Mutating a minibinder against a cyanobacterial four helix bundle protein

The target was a four helix bundle protein from Cyanobacteriota, or possibly one domain of it: MQDFIHSYQELQVYQLAFDSSVEIYQLSQGFPEAEKDLLTRQMLTASRSACASIAAAWGKRRYRRAFVATLSDAQAEAAEMQTWIQIAMACGYLGGEAGQTLFGRYRLIFSALDRLIGDASVWLKPLGEEL

The starting design was a minibinder of 63 residues: MSDDILRRRLGHLTPNRGQKRLFESLEDEKDKRKVLRILSESDDPASRKVAKELIEKYGLKPE

Computed backbone of the complex, before any changes:
Amino acid sequence: MQDFIHSYQELQVYQLAFDSSVEIYQLSQGFPEAEKDLLTRQMLTASRSACASIAAAWGKRRYRRAFVATLSDAQAEAAEMQTWIQIAMACGYLGGEAGQTLFGRYRLIFSALDRLIGDASVWLKPLGEEL
Amino acid sequence: MSDDILRRRLGHLTPNRGQKRLFESLEDEKDKRKVLRILSESDDPASRKVAKELIEKYGLKPE
């Protein structure tokens, strides 16, 4: 059943996090140069780390605690992004519509990860293997 | 595989890729037919569309 190259890419939450991170990159190109090593760097790092943590969690499905902890790391990055987006809007770097859309997407990513954590048992690699 | 496990897994997967790959990965035709039923009964239109596509492609009917 497991397809090593594509299995985590089939998760809805991964696709949403990936697409959102690309949009963050695109919009951040318009941020002031003064933010290059500050807000811009923080947002690029957090958005990419959310994707990477989802992918890494998939590789840890042999152990519930490791799987959940790594998904929780992704949740933390999604919450961080909500804060960074609000700051970017407050500073005038993001337009209201783009900012609200991205904020909503990271709220959805956060809640989708919460549901995935709640369903962790159906994704763990069982002792009896996959059916 | 239980209906509950299949339903939970399907709910986290993208329709046109993840749900189709789960269906195709199952060896037991009974489990494949369960997936077709679950997707056909889904509140998500994209999942229902996947069910129709798989039924047509593989000639299987929902359980």

The site brought together two stretches of the target. One, near the N terminus, included hydrophobic Phe4 and Ile5, acidic Glu10, and polar Gln12 and Gln15. The other was helical and presented Arg115, Leu116, Asp119, Val122 and Trp123. In the starting model, the binder's first helix met this second stretch through Ile5, Arg8, Arg9 and His12, while the following loop and the start of its second helix lay against target Glu10 and Gln12.

Nothing was measured in a binding experiment; all structures and outcomes here are computed predictions. At each step, a script made one or more mutations in the running best, and the variant was compared with it.

The first step changed binder Arg17 to Ser, Arg21 to Ile and Ser25 to Asn, and predicted affinity was higher. In the loop, Arg17 had rested against target Glu10, whereas Ser17 hydrogen bonded to it. In the second helix, Ile21 gave up a salt bridge to that glutamate but stayed in contact with it and also reached target Ile5. Asn25 lay against target Phe4, where the serine had only grazed target Met1. Binder Leu13 gained a contact with target Ile5 too. Better coverage of this hydrophobic patch may have outweighed the lost charge pair, though no single mutation can take the credit. All three were carried forward.

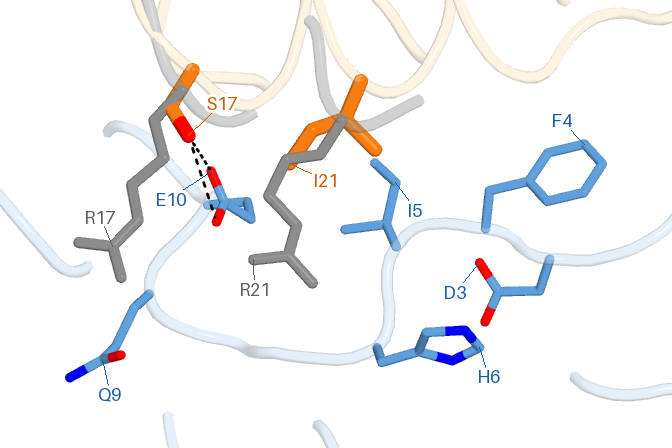
Binder Arg21 to Ile and Arg17 to Ser, with old side chains in gray, new ones in orange, and target residues including Phe4, Ile5 and Glu10 in blue. In every panel, a dashed line is a polar contact in that particular model; the text goes by what most predictions agree on, which may be fewer bonds.

Next came binder Ile5 to Lys, in the first helix, which the calculation disfavored. The isoleucine had no consistent target contact in the running best, while the lysine touched target Val122. A charge beside that hydrophobic side chain may be unwelcome, but the contacts alone do not explain the drop. The isoleucine stayed.

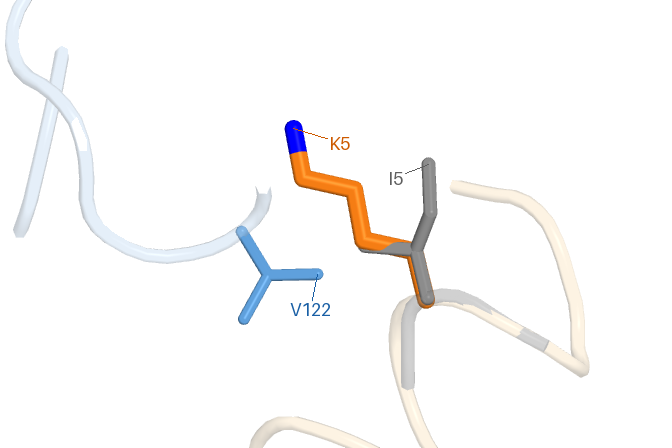
Binder Ile5 to Lys beside target Val122.

With binder Arg9 to Glu, Leu13 to Ile and Asn25 to Gln, the modelled interaction got much weaker. Arg9 had lain across target Val122 and Trp123 and hydrogen bonded to the valine's backbone. Leu13 had linked both halves of the site by touching target Ile5, Glu10 and Trp123, and Asn25 had met target Phe4. The variant could not be placed reliably, so its contacts are unknown. An acid near an already acidic surface, or different branching at position 13, could have spoiled the fit. None was kept.

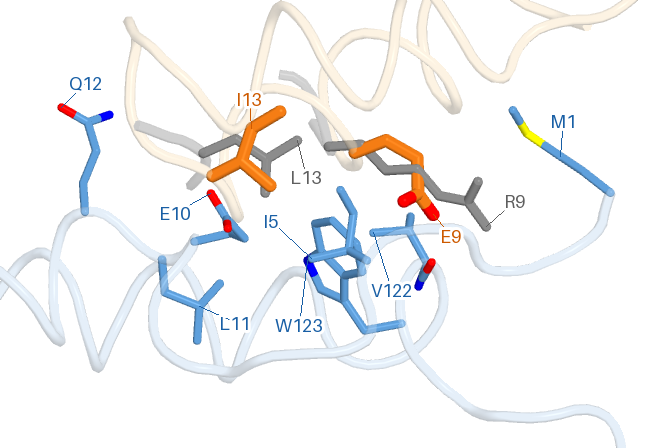
Binder Leu13 to Ile and Arg9 to Glu, overlaid on the earlier design's pose, with target Ile5, Glu10, Val122 and Trp123.

Binder Gly11 to Asn, His12 to Trp and Ser17 to Tyr were tried together and were strongly disfavored by the calculation. His12, at the end of the first helix, had nestled against target Arg115, Leu116 and Asp119, hydrogen bonding to the aspartate. The backbone of Gly11 had bonded to target Gln12, and Ser17 to target Glu10. Every replacement was larger, so crowding is plausible, but there was no trustworthy bound arrangement in which to check. The running best stood.

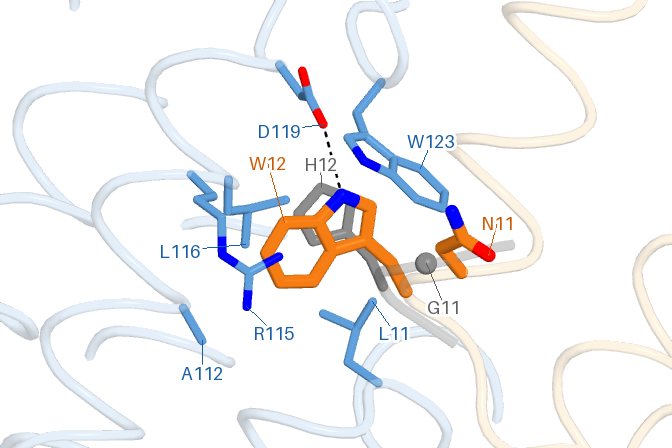
Binder His12 to Trp and Gly11 to Asn near target Arg115, Leu116, Asp119 and Trp123.

The next step combined binder Thr14 to Gln, Gly18 to Tyr and Ile21 to Lys, and predicted affinity was far lower. All three original residues had gathered around target Glu10, with Thr14 and Gly18 hydrogen bonding to it through their backbones. The prediction left the variant's position uncertain. A tyrosine may not fit where glycine allowed a close approach, and lysine is probably a poorer neighbor for target Ile5. The set was dropped.

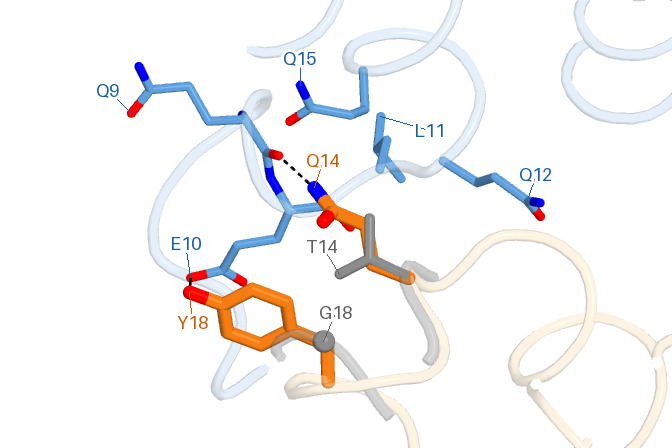
Binder Thr14 to Gln and Gly18 to Tyr with target Gln9, Glu10, Gln12 and Gln15.

Changing binder Arg9 to Met, His12 to Leu and Asn25 to Glu made the modelled interaction far weaker. Met9 lost the hydrogen bond to the backbone of target Val122 but touched that residue, Trp123 and Phe4. Glu25 remained against target Phe4. Leu12 kept the backbone pairing with target Gln12 and contacted Leu116 and Trp123, but no longer met Arg115 or bonded to Asp119. Losing that polar partnership is a likely cost, although it was not tested alone. Binder Leu22 and Leu26 also reached target Phe4, so extra hydrophobic contact did not ensure a better prediction. The variant was set aside.

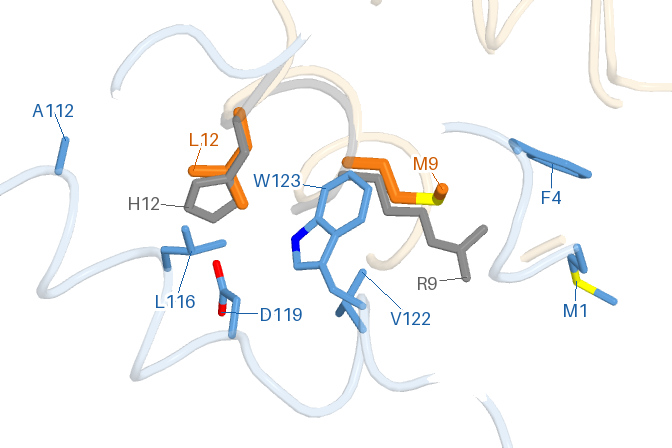
Binder His12 to Leu and Arg9 to Met with target Phe4, Leu116, Asp119, Val122 and Trp123.

Binder His12 to Trp, Gly18 to Phe and Asn25 to Ser followed, with much lower predicted affinity. No dependable complex emerged. Large rings had replaced both the histidine that bonded to target Asp119 and the glycine whose backbone bonded to target Glu10, suggesting that at least one of these spots has little spare room. The shorter serine might also have fallen short of target Phe4. Nothing was carried forward.

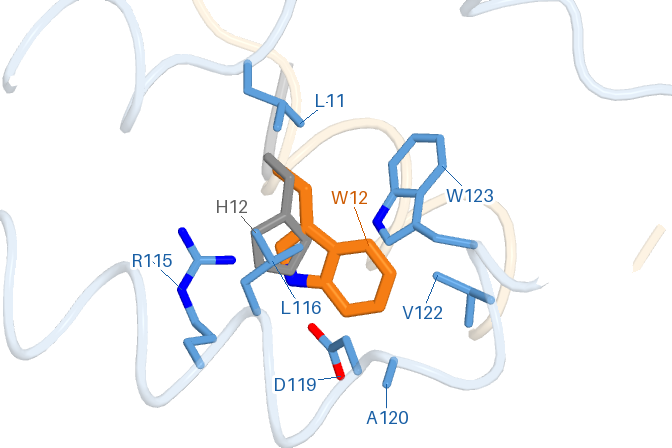
Binder His12 to Trp, superimposed on the earlier design's pose, with target Arg115, Leu116, Asp119 and Trp123.

Another step made binder Arg8 to Lys, Arg9 to Leu and Leu13 to Phe, a combination the calculation heavily disfavored. Lys8 still touched target Asp119 and Val122 but lacked arginine's salt bridge to the aspartate. Leu9 stayed on target Val122 and Trp123 without the hydrogen bond. Phe13 left target Ile5 and picked up Phe4, Ser7, Leu11 and Trp58. The binder shifted, its Gly18 losing the bond to target Glu10 and its Ile21 coming off target Ile5. The larger ring may have levered it out of place, though the lost arginine interactions could matter as much. The running best was unchanged.

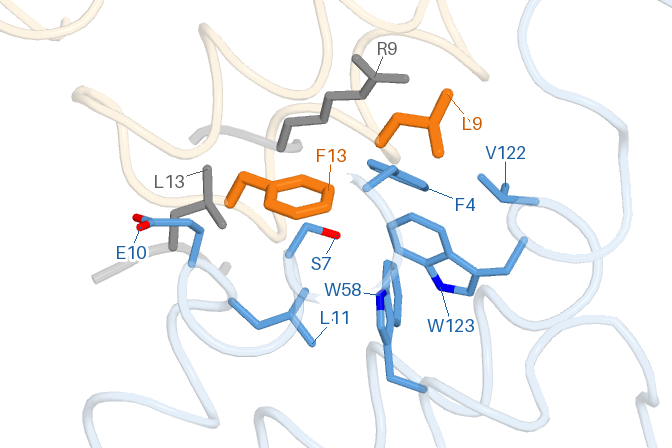
Binder Leu13 to Phe and Arg9 to Leu among target Phe4, Leu11, Trp58, Val122 and Trp123.

After binder Met1 to Val, His12 to Lys and Leu22 to Val, the modelled interaction was much weaker, and the mutations were discarded. Binder Met1 had touched the target's own Met1, and Leu22 had only brushed target Ile5, so His12 had the most to lose. Lysine could in principle pair with target Asp119, but a flexible chain may be a poor substitute for a compact ring. Without a reliable placement, that remains an inference.

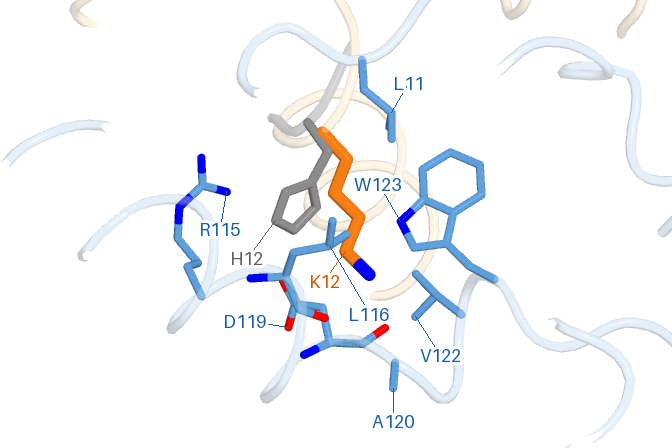
Binder His12 to Lys, overlaid on the earlier design's pose, near target Arg115, Leu116, Asp119 and Trp123.

Binder Lys52 to Glu left predicted affinity about the same. This position is in the fourth helix, and neither side chain made lasting contact with the target, which probably explains why reversing the charge mattered so little. Lys52 was retained.

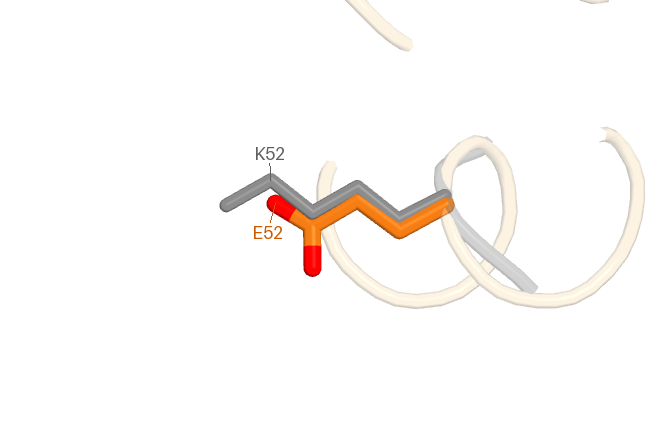
Binder Lys52 to Glu, with no target residue near enough to be drawn.

Binder His12 to Lys, Leu13 to Glu and Leu22 to Ile were then combined, and the calculation strongly disfavored them. Besides removing the histidine from beside target Asp119, this put an acid where leucine had touched target Ile5, Trp123 and Glu10. Burying a charge among hydrophobic groups and next to a like charge is usually costly, while position 22 had little contact to lose. The model found no convincing way to seat this variant, and it was not kept.

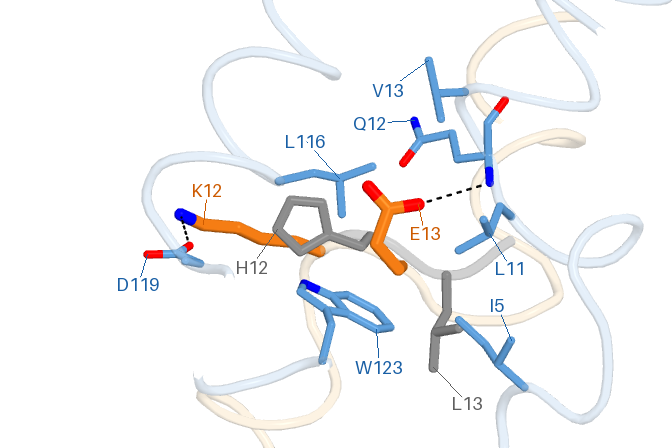
Binder His12 to Lys and Leu13 to Glu with target Ile5, Gln12, Leu116, Asp119 and Trp123.

With binder Met1 to Leu, His12 to Tyr and Thr14 to Gln, predicted affinity was far lower, and the bound geometry was again unresolved. Tyrosine has a ring and can donate a hydrogen bond, but it is longer than histidine and may overshoot target Asp119. Glutamine may also have disturbed the loop where Thr14 had paired with the backbone of target Glu10. Neither effect can be separated from the change at the binder's N terminus. The running best held.

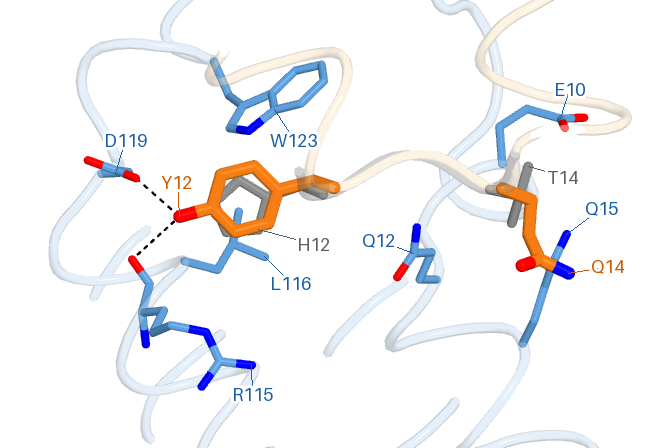
Binder His12 to Tyr and Thr14 to Gln near target Glu10, Gln12, Gln15, Leu116 and Asp119.

The following step made binder Met1 to Leu, Ser17 to Asn and Ile21 to Met, and the modelled interaction got weaker. Leu1 lost the contact with target Met1, while Asn17 still hydrogen bonded to target Glu10. Met21 remained against that glutamate but exchanged target Ile5 for His6. Some neighboring contacts came and others went. Giving up the isoleucine pairing may have contributed, but the contacts offer no single explanation. These mutations were left behind.

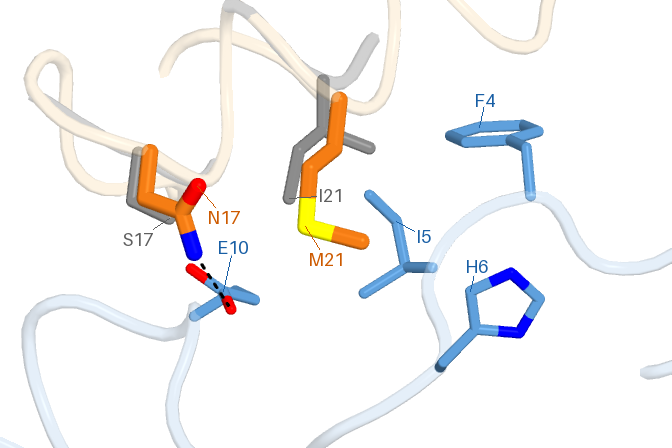
Binder Ile21 to Met and Ser17 to Asn with target Phe4, Ile5, His6 and Glu10.

Binder Glu63 to Asp was neutral in the calculation. The C-terminal residue had no persistent contact with the target in either form, so shortening it presumably left the interface alone. Glu63 stayed.

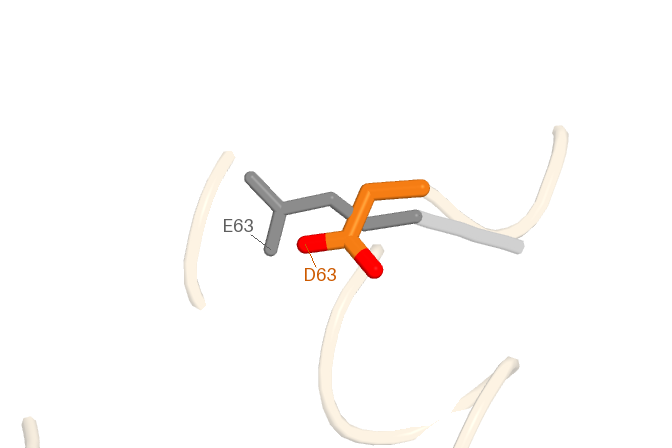
Binder Glu63 to Asp, with no target residue within drawing range.

Binder Arg9 to Met, Thr14 to Leu and Ser17 to Asn came next, and the calculation favored them. Met9 gave up the hydrogen bond to target Val122, but stayed against Val122 and Trp123 and reached target Met1 and Phe4. Leu14 lost threonine's side-chain bond to target Glu10, kept the backbone pairing and extended to target Gln15. Asn17 only skimmed target Glu10. Elsewhere, binder Met1 and Leu22 settled against target Phe4 and Asn25 bonded to its backbone, while binder Gly11 and Pro15 let go of target Gln12. Broader nonpolar contact, this time with His12 in place, may have repaid the lost hydrogen bonds. This variant became the running best.

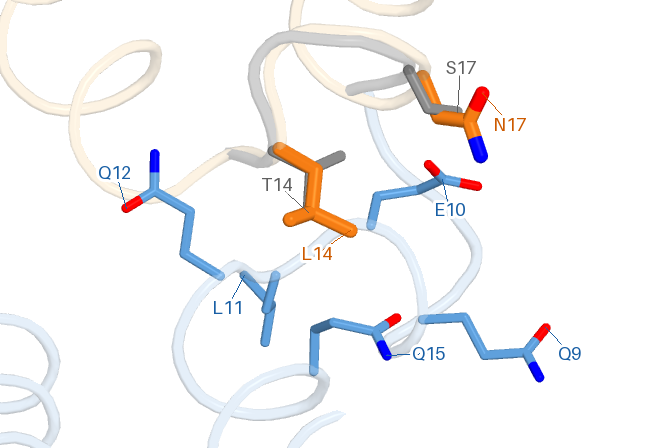
Binder Thr14 to Leu and Ser17 to Asn beside target Glu10, Gln12 and Gln15.

Changing binder Asn17 to Ser gave higher predicted affinity. Where the asparagine had hardly met target Glu10, serine restored the hydrogen bond. As the only mutation, it can take the credit, and its short hydroxyl side chain seems to suit the spacing in this version of the loop. It was kept.

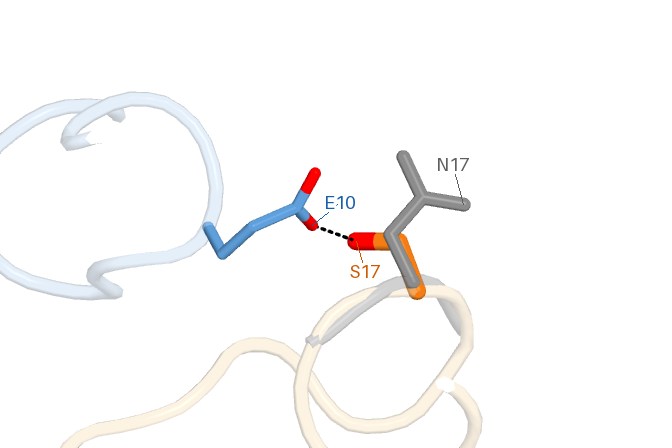
Binder Asn17 to Ser next to target Glu10.

That design was the best overall, with much higher predicted affinity than the start and a confidently modelled interface. It carried Arg9 to Met, Thr14 to Leu, Arg17 to Ser, Arg21 to Ile and Ser25 to Asn.

Its sequence was: MSDDILRRMLGHLLPNSGQKILFENLEDEKDKRKVLRILSESDDPASRKVAKELIEKYGLKPE

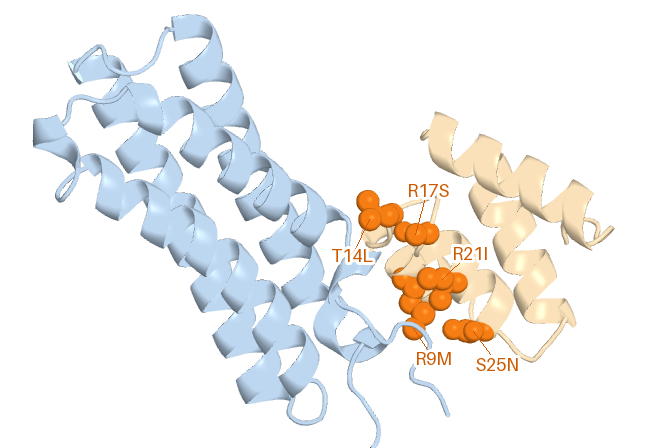
The whole final complex, with the target in pale blue, the binder in pale orange and the side chains that differ from the start as orange spheres.

For this target, the predictions favor a binder whose backbone at positions 12 to 14 hydrogen bonds to target Glu10 and Gln12, with His12 bonded to target Asp119 and Leu13 between target Ile5 and Trp123. Every variant that replaced binder His12 or Leu13 fared far worse, though always in company with other mutations. Around that center, the favored design has Arg8 for a salt bridge to target Asp119, and small residues, Ser17 and Gly18, for hydrogen bonds to target Glu10.

The predictions also favor, as a group, aliphatic side chains on the flanks: binder Met9 across target Phe4, Val122 and Trp123, Leu14 along target Gln12 and Gln15, and Ile21 against target Ile5. Binder Met1, Leu22 and Leu26 cover target Phe4, with Asn25 bonding to its backbone. They argue against lysine at binder position 5 and, less directly, against large rings at 12, 13 or 18, an acid at 9 or 13, and giving up the polar bonds to target Asp119 for more hydrophobic contact.